# Mutating a minibinder against the ASHR3 SET domain

Target, the SET domain of the *Arabidopsis thaliana* histone-lysine N-methyltransferase ASHR3: KKIKIVKTEHCGWGVEAAESINKEDFIVEYIGEVISDAQCEQRLWDMKHKGMKDFYMCEIQKDFTIDATFKGNASRFLNHSCNPNCVLEKWQVEGETRVGVFAARQIEAGEPLTYDYR

Starting minibinder, 70 residues: QKDLAEEFTEEDYELMDEQIELAKEMFKLLGQSEATTDKEEKKRLKKRSKILFRMSDQVFEKFMKNVNSR

Predicted starting complex, target first:
């Protein structure tokens, strides 16, 4: 077990390191549905009209948002920090762009995993 | 649909760990292929990464089927 989903007192759910992680090591893939900016706007509009408040979207670049709201893995529970210990990196795999979460520095077991949402 | 925080089962964690290990190896091989100057070794590494990519996606699909069935 490399990561663990935990309940926090303040921010709801989060992700912790289950073991120590070396700087630049791969942690988890950020998985979800790849959508365009137009699709993102439509989904946000639809969800607002349905009264939904929680959605998990990560804008990677223009016209490339990963929507982990309905189809996603543990990465959607990663919380934001302005001083994060993780970074997201884009990789080309078989003509598709995939996003990996990597350690920006040495991370100790039990440390919350965060990245900068911006 | 699972837009609230929820606990994953032990089986869910096992599938997540399996997908993580497959993706880890896939990204490792991709990085090695970019660093390698030998054209034949680069092709070999990319071919192996394709297999891991497909296996990783299959494990993720099983994870999603399990989550969606509850």
């Amino acid at each position: 077990k490399k990561i663990k989903i935990v309940k926090t007192e303040h921010c709801g759910w989060g992700v912790e390191a289950a073991e120590s992680i070396n700087k630049e090591d791969f942690i988890v893939e950020y998985i979800g549905e790849v959508i365009s900016d137009a699709q993102c706007e439509q989904r946000l509009w639809d969800m607002k009209h349905k009264g939904m408040k929680d959605f998990y979207m990560c804008e990677i670049q223009k016209d490339f948002t990963i929507d982990a709201t309905f189809k996603g893995n543990a990465s959607r529970f990663l919380n934001h920090s302005c001083n994060p210990n993780c970074v997201l990196e884009k990789w080309q795999v078989e003509g598709e762009t995939r996003v990996g979460v990597f350690a920006a520095r040495q991370i100790e077991a039990g440390e919350p995993l965060t990245y900068d949402y911006r | 649909q699972k837009d609230l925080a929820e606990e994953f089962t032990e089986e869910d964690y096992e599938l997540m760990d399996e997908q993580i290990e497959l993706a880890k190896e896939m990204f490792k091989l991709l990085g090695q292929s970019e660093a390698t100057t030998d054209k034949e070794e680069k092709k070999r590494l990319k071919k192996r990464s394709k297999i891991l990519f497909r296996m990783s996606d299959q494990v993720f699909e099983k994870f999603m089927k399990n989550v969606n069935s509850r």

The binder's first helix lay across target strands bearing Ile3, Phe26, Val28, Trp91 and Phe102. Its second helix met the target's charged Lys71, Glu94 and Arg98, while its N-terminal loop reached target Ile5, Trp13 and Phe77.

All structures and effects on binding described here were computed, not measured. Each variant was made from and compared with the template, the best design up to that point. Mutations always refer to the binder.

## E7V + K24V

Binder Glu7, in the loop, had no lasting contact; Lys24, in helix 1, touched target Phe26 near the like-charged target Lys2. With both mutations, the binder was predicted to bind worse. No reliable pose emerged, so contacts could not explain the decline, although valine generally suits helices poorly.

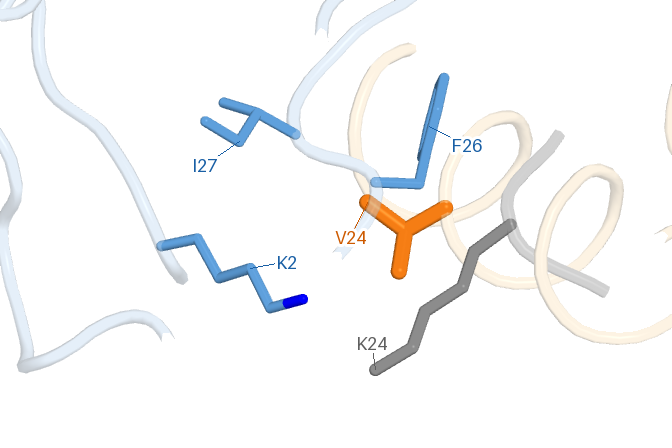
K24V beside target Lys2 and Phe26, with the old side chain gray, the new one orange and target residues blue. The close-ups each come from a single predicted structure, whose polar contacts are dashed; a bond that most other predictions lack is treated as absent in the text.

## F60H

Binder Phe60, in helix 2, rested against target Ile31, Lys71 and Gly72. The computed outcome was an improvement, and this variant became the template. His60 kept the Ile31 contact, touched target Asn73 and hydrogen-bonded to the Lys71 backbone. A polar ring probably suited this loop by combining packing with hydrogen bonding. Elsewhere, binder Glu21 gained a salt bridge to target Lys2.

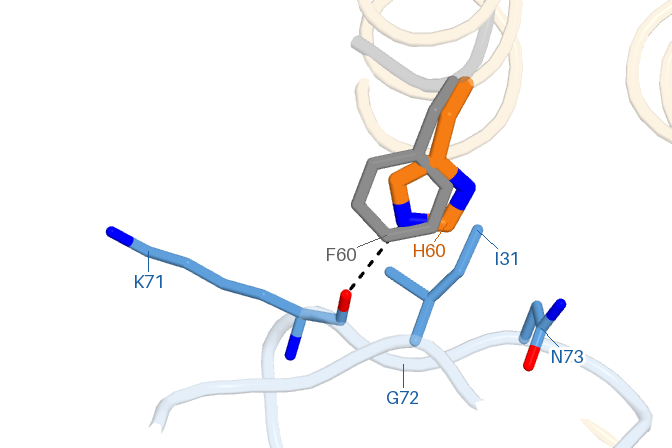
F60H among target Ile31, Lys71, Gly72 and Asn73.

## D3V + Q19Y

The binder's loop residue Asp3 hydrogen-bonded to target Trp13, and its helix 1 residue Gln19 to target Glu29. For predicted binding, the pair of mutations was highly detrimental. The variant could not be placed with confidence, leaving the cause and each mutation's share unknown.

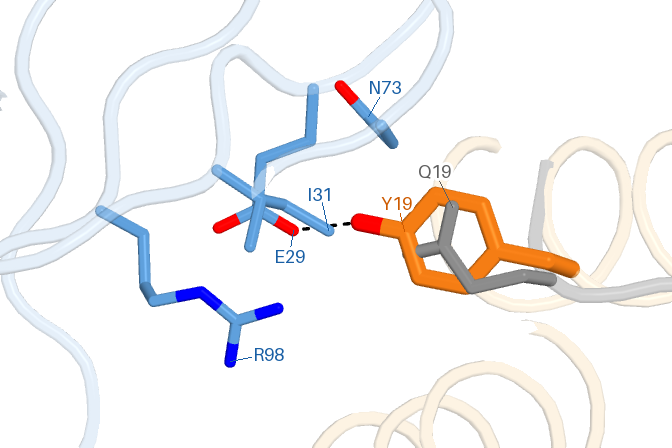
Q19Y near target Glu29, Ile31, Asn73 and Arg98.

## D17Q

Binder Asp17, in helix 1, touched target Lys1 and hydrogen-bonded to the backbone of Lys1 and Lys2. With D17Q, the modelled grip weakened. Gln17 still touched Lys1 but made neither bond, and binder Glu21 lost its salt bridge. The shorter, charged aspartate may have held this end of the target more effectively.

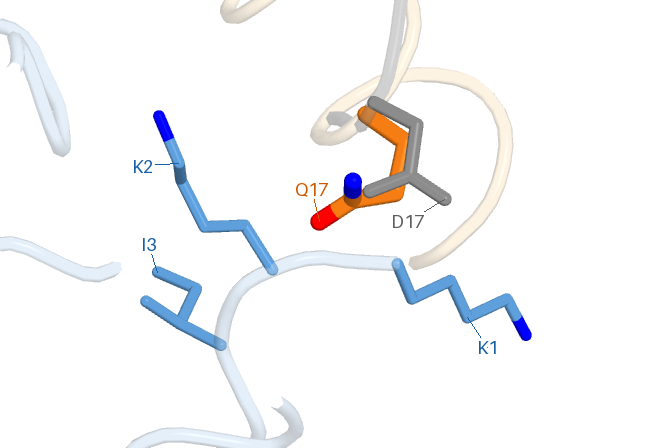
D17Q beside target Lys1, Lys2 and Ile3.

## A5P

Ala5, in the binder's loop, lay against target Trp13 and Phe77. With proline there, the binder was expected to bind better, and A5P was carried forward. Pro5 only grazed Phe77, but binder Gln1 now reached target Phe70, and binder Leu4 met target Gly72 and Asn73. Proline restricts the backbone, so it may have helped by positioning its neighbors.

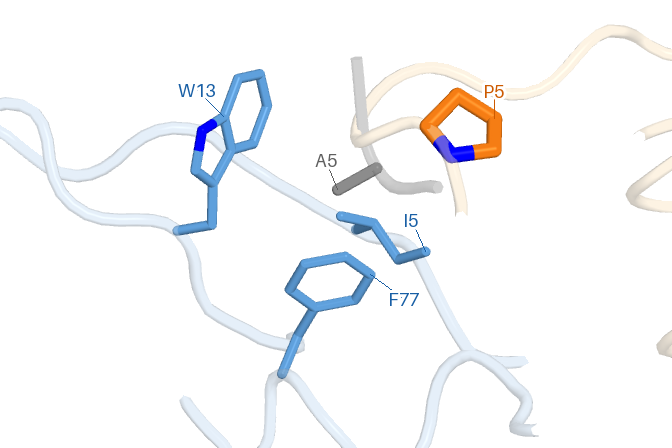
A5P near target Ile5, Trp13 and Phe77.

## E6M + E21L

Binder Glu6, in the loop, contacted target Trp13 and Phe77; Glu21, in helix 1, had no steady partner in this template. The predicted result was a steep decline. Met6 retained only Trp13, Leu21 found no partner, and binder Leu4 lost its backbone hydrogen bond to target Arg76. A disturbed loop may have contributed, though neither mutation was tested alone.

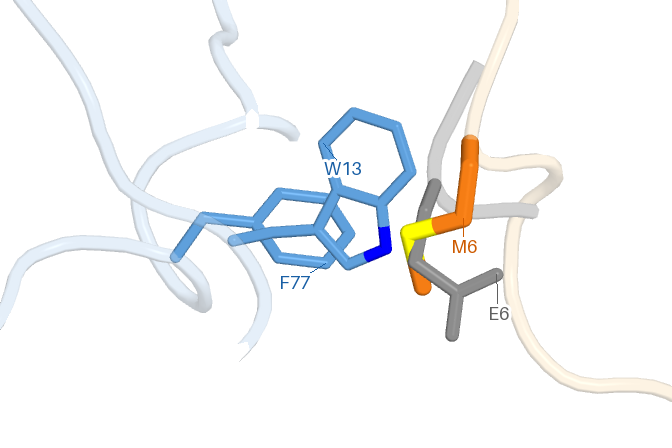
E6M beside target Trp13 and Phe77.

## K2Y + D17L

The binder's Lys2, in the loop, brushed target Phe70, while its Asp17 now only skimmed target Lys1 and Lys2. In the model, these mutations were strongly detrimental to binding. Tyr2 made no stable contact, Leu17 leaned on target Lys1, and binder Asp3 lost a salt bridge to target Arg76. The added hydrophobic surface apparently did not offset lost loop contacts.

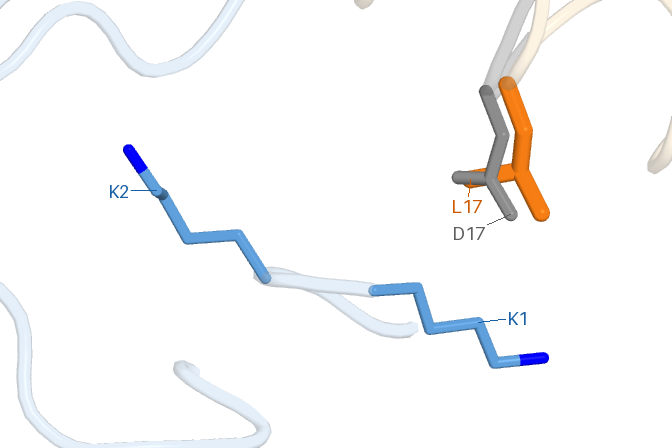
D17L next to target Lys1 and Lys2.

## A23S

Binder Ala23, in helix 1, sat against target Phe26. With A23S, the binder was predicted to grip less well. Ser23 kept that contact and added a hydrogen bond to target Glu29, so the contacts alone did not explain the loss. Removing water from a hydroxyl beside an aromatic ring may have cost more than the bond returned.

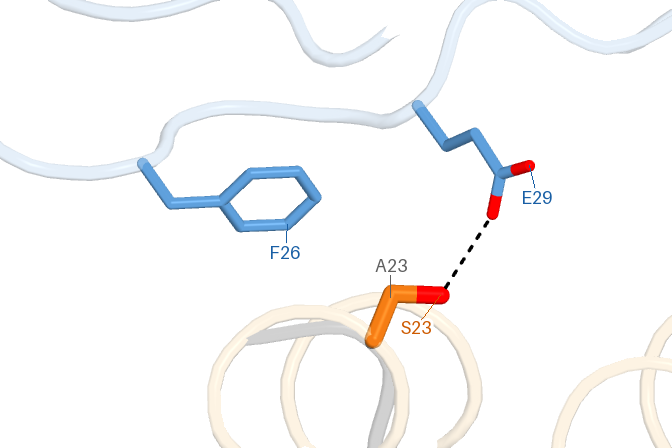
A23S with target Phe26 and Glu29.

## Q19K + M26L

In binder helix 1, Gln19 hydrogen-bonded to target Glu29, and Met26 touched target Val93. With both replaced, computed binding was far worse. Lys19 formed a salt bridge with Glu29 but also approached target Arg98, while Leu26 contacted target Trp91 and Val93. Repulsion from the arginine may have outweighed the new bridge, although leucine could also have been responsible.

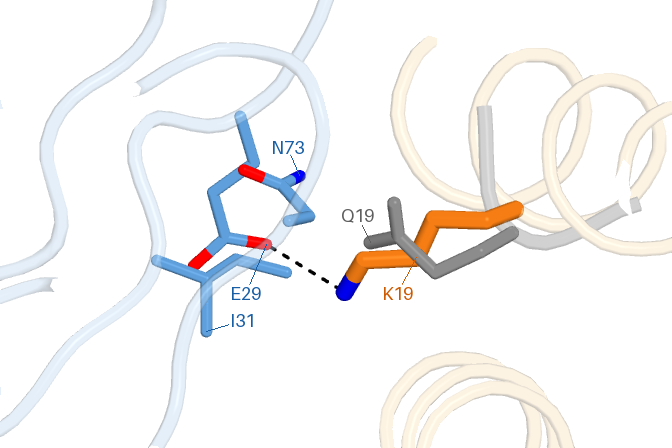
Q19K near target Glu29, Ile31 and Asn73.

## L4G + Y13F

Binder Leu4, in the loop, nestled against target Gly72, Asn73 and Arg76, with a backbone hydrogen bond to the arginine. Tyr13, in helix 1, touched target Lys4 and bonded to the target's Ile5 backbone. The modelled outcome was a large decline. Gly4 merely brushed target Trp13 and Phe77, and Phe13 touched Ile5 without a hydrogen bond. Both a looser loop and the missing hydroxyl were plausible causes.

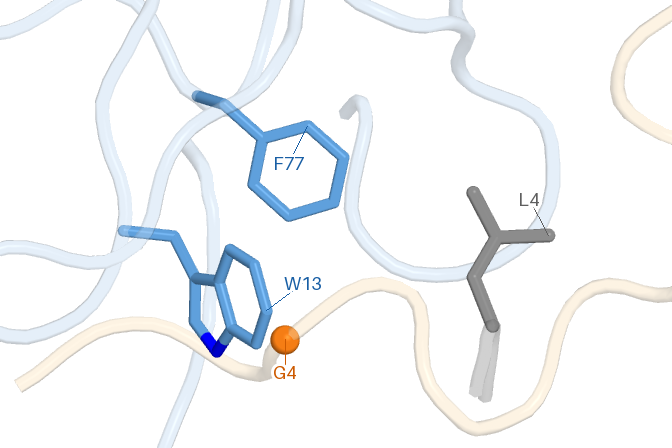
L4G near target Trp13 and Phe77, with the old binder laid onto the new pose.

## D3N + K24A

Binder Asp3 formed a salt bridge with target Arg76, and binder Lys24 lay on target Phe26. As far as predicted binding went, the pair was beneficial, and both entered the template. Asn3 made a backbone hydrogen bond to Arg76, and Ala24 preserved the Phe26 contact. Binder Pro5 settled onto target Ile5, Trp13 and Phe77 as binder Gln1 and Leu4 gave up contacts. Either this loop shift or alanine's preference for helices could have helped.

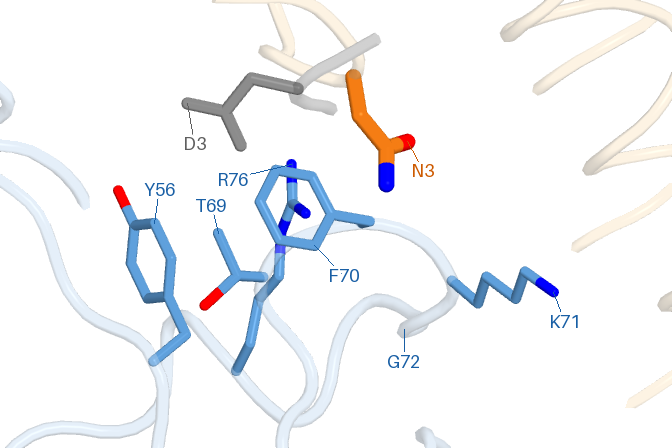
D3N near target Phe70, Lys71, Gly72 and Arg76.

## I20Y

Binder Ile20, in helix 1, fitted against target Ile3 and Val28. With I20Y, the computed grip was much weaker. Tyr20 left both partners and touched target Phe26 instead, suggesting that its long ring could not fit where the compact isoleucine had.

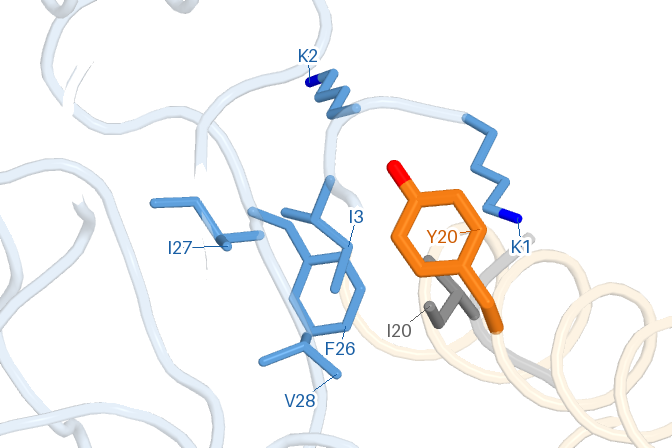
I20Y among target Ile3, Phe26 and Val28.

## K2Y + A23F

Binder Lys2 lightly touched target Arg76, and binder Ala23 still met target Phe26. With these mutations, the binder was expected to bind far worse. There was no dependable pose to inspect. Crowding at position 23 would fit the serine result, but K2Y had also appeared in a much poorer variant.

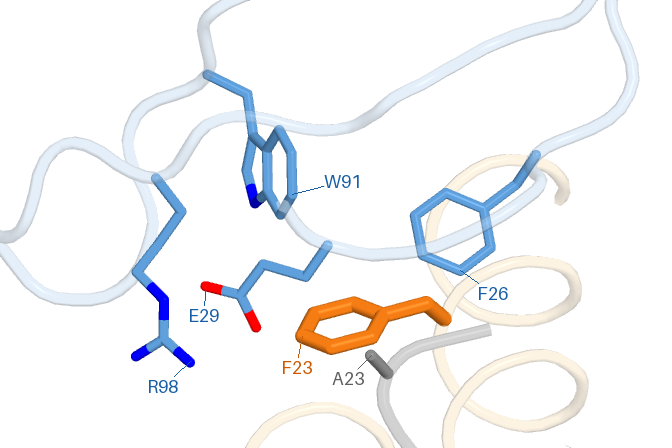
A23F near target Phe26, Glu29, Trp91 and Arg98.

## D57E

Binder Asp57, in helix 2, made a salt bridge with target Arg98. The predicted outcome was essentially no change, so the template kept aspartate. Glu57 maintained the bridge while lying near the like-charged target Glu96. Either acid length seemed able to serve the arginine.

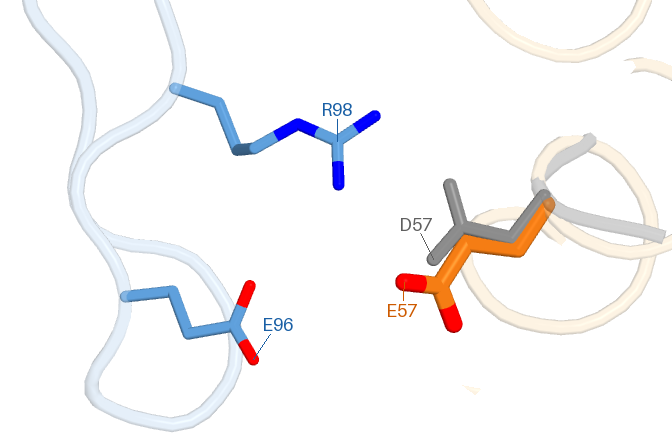
D57E beside target Glu96 and Arg98.

## Q19L + K50Y

Binder Gln19 bonded to target Glu29 and touched target Ile31; Lys50, in helix 2, formed a salt bridge with target Glu94. For modelled binding, the combination was severely detrimental. Leu19 had no persistent contact, and Tyr50 touched Glu94 without pairing charges. Losing polar partners for these acids probably hurt, in unknown proportions.

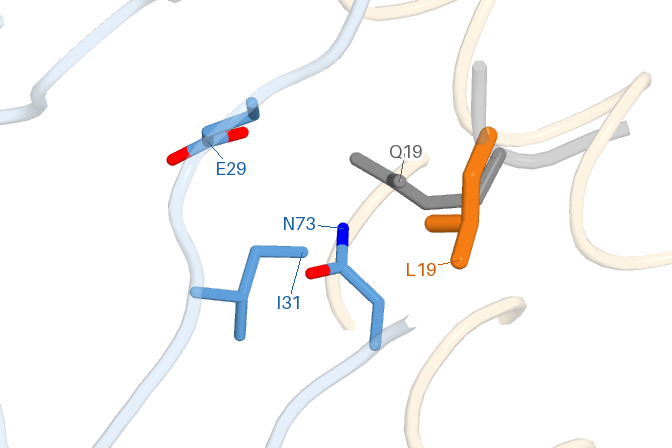
Q19L near target Glu29, Ile31 and Asn73.

## F8Y + F53A

Binder Phe8, in the loop, grazed target Ile5, while Phe53, in helix 2, covered target Val93, Glu94 and Arg98. With both mutations, the binder was predicted to grip better, and both were kept. Tyr8 hydrogen-bonded to target Arg76, whereas Ala53 scarcely reached Val93 and Arg98. Binder Glu6 gained a salt bridge to target Lys7, binder Met26 moved from Val93 to Arg98, and binder Gln19 lost its bond to target Glu29. The gain could have come from the new hydroxyl, the space freed by alanine, or both.

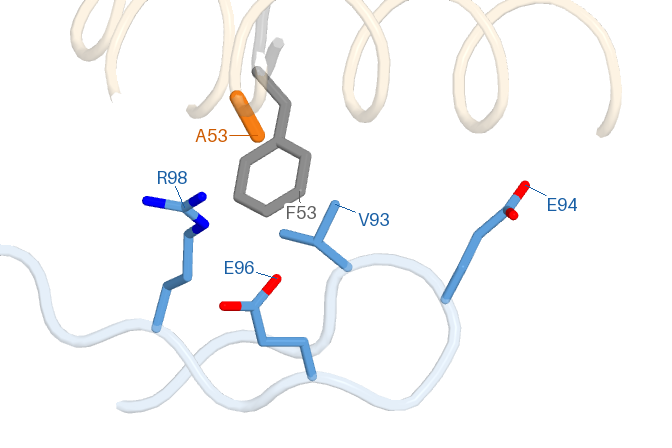
F53A beside target Val93, Glu94, Glu96 and Arg98.

## D3N + A5P + F8Y + K24A + F53A + F60H

The best design had a confidently modelled interface and was predicted to bind far better than the starting one.

Its sequence: QKNLPEEYTEEDYELMDEQIELAAEMFKLLGQSEATTDKEEKKRLKKRSKILARMSDQVHEKFMKNVNSR

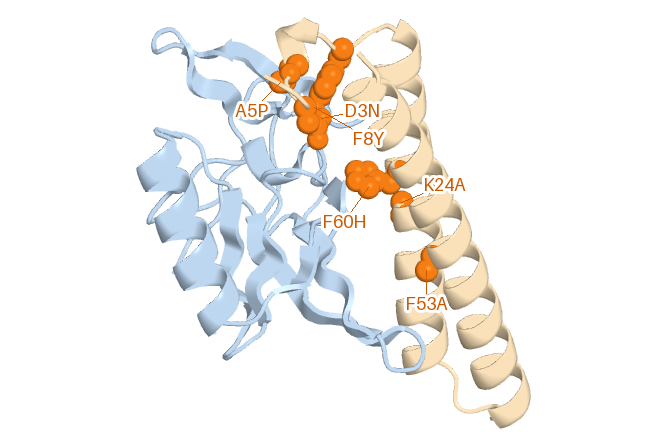
The whole final complex, with the target pale blue, the binder pale orange and side chains that differ from the start as orange spheres.

## What this target wants from a binder

The predictions favored a hydrophobic center on binder helix 1: compact Ile20 against target Ile3 and Val28, and small Ala23 and Ala24 against target Phe26. Binder Phe27 met target Phe26, Trp91 and Phe102, and binder Leu30 met target Trp91 and Val93, though neither position was varied.

Around that center, they favored polar partners: binder His60 for the target's Lys71 backbone, an acid at binder position 57 for target Arg98, and probably binder Lys50 for target Glu94. The preferred binder loop placed rigid Pro5 on target Ile5, Trp13 and Phe77, offered Asn3 and Tyr8 to target Arg76, and paired Glu6 with target Lys7.

Single mutations argued against tyrosine at binder position 20, serine at 23 and glutamine at 17. Paired mutations suggested, less certainly, avoiding glycine at 4, tyrosine at 2 and replacements of Gln19. An extra hydrogen bond or salt bridge did not by itself ensure better predicted binding.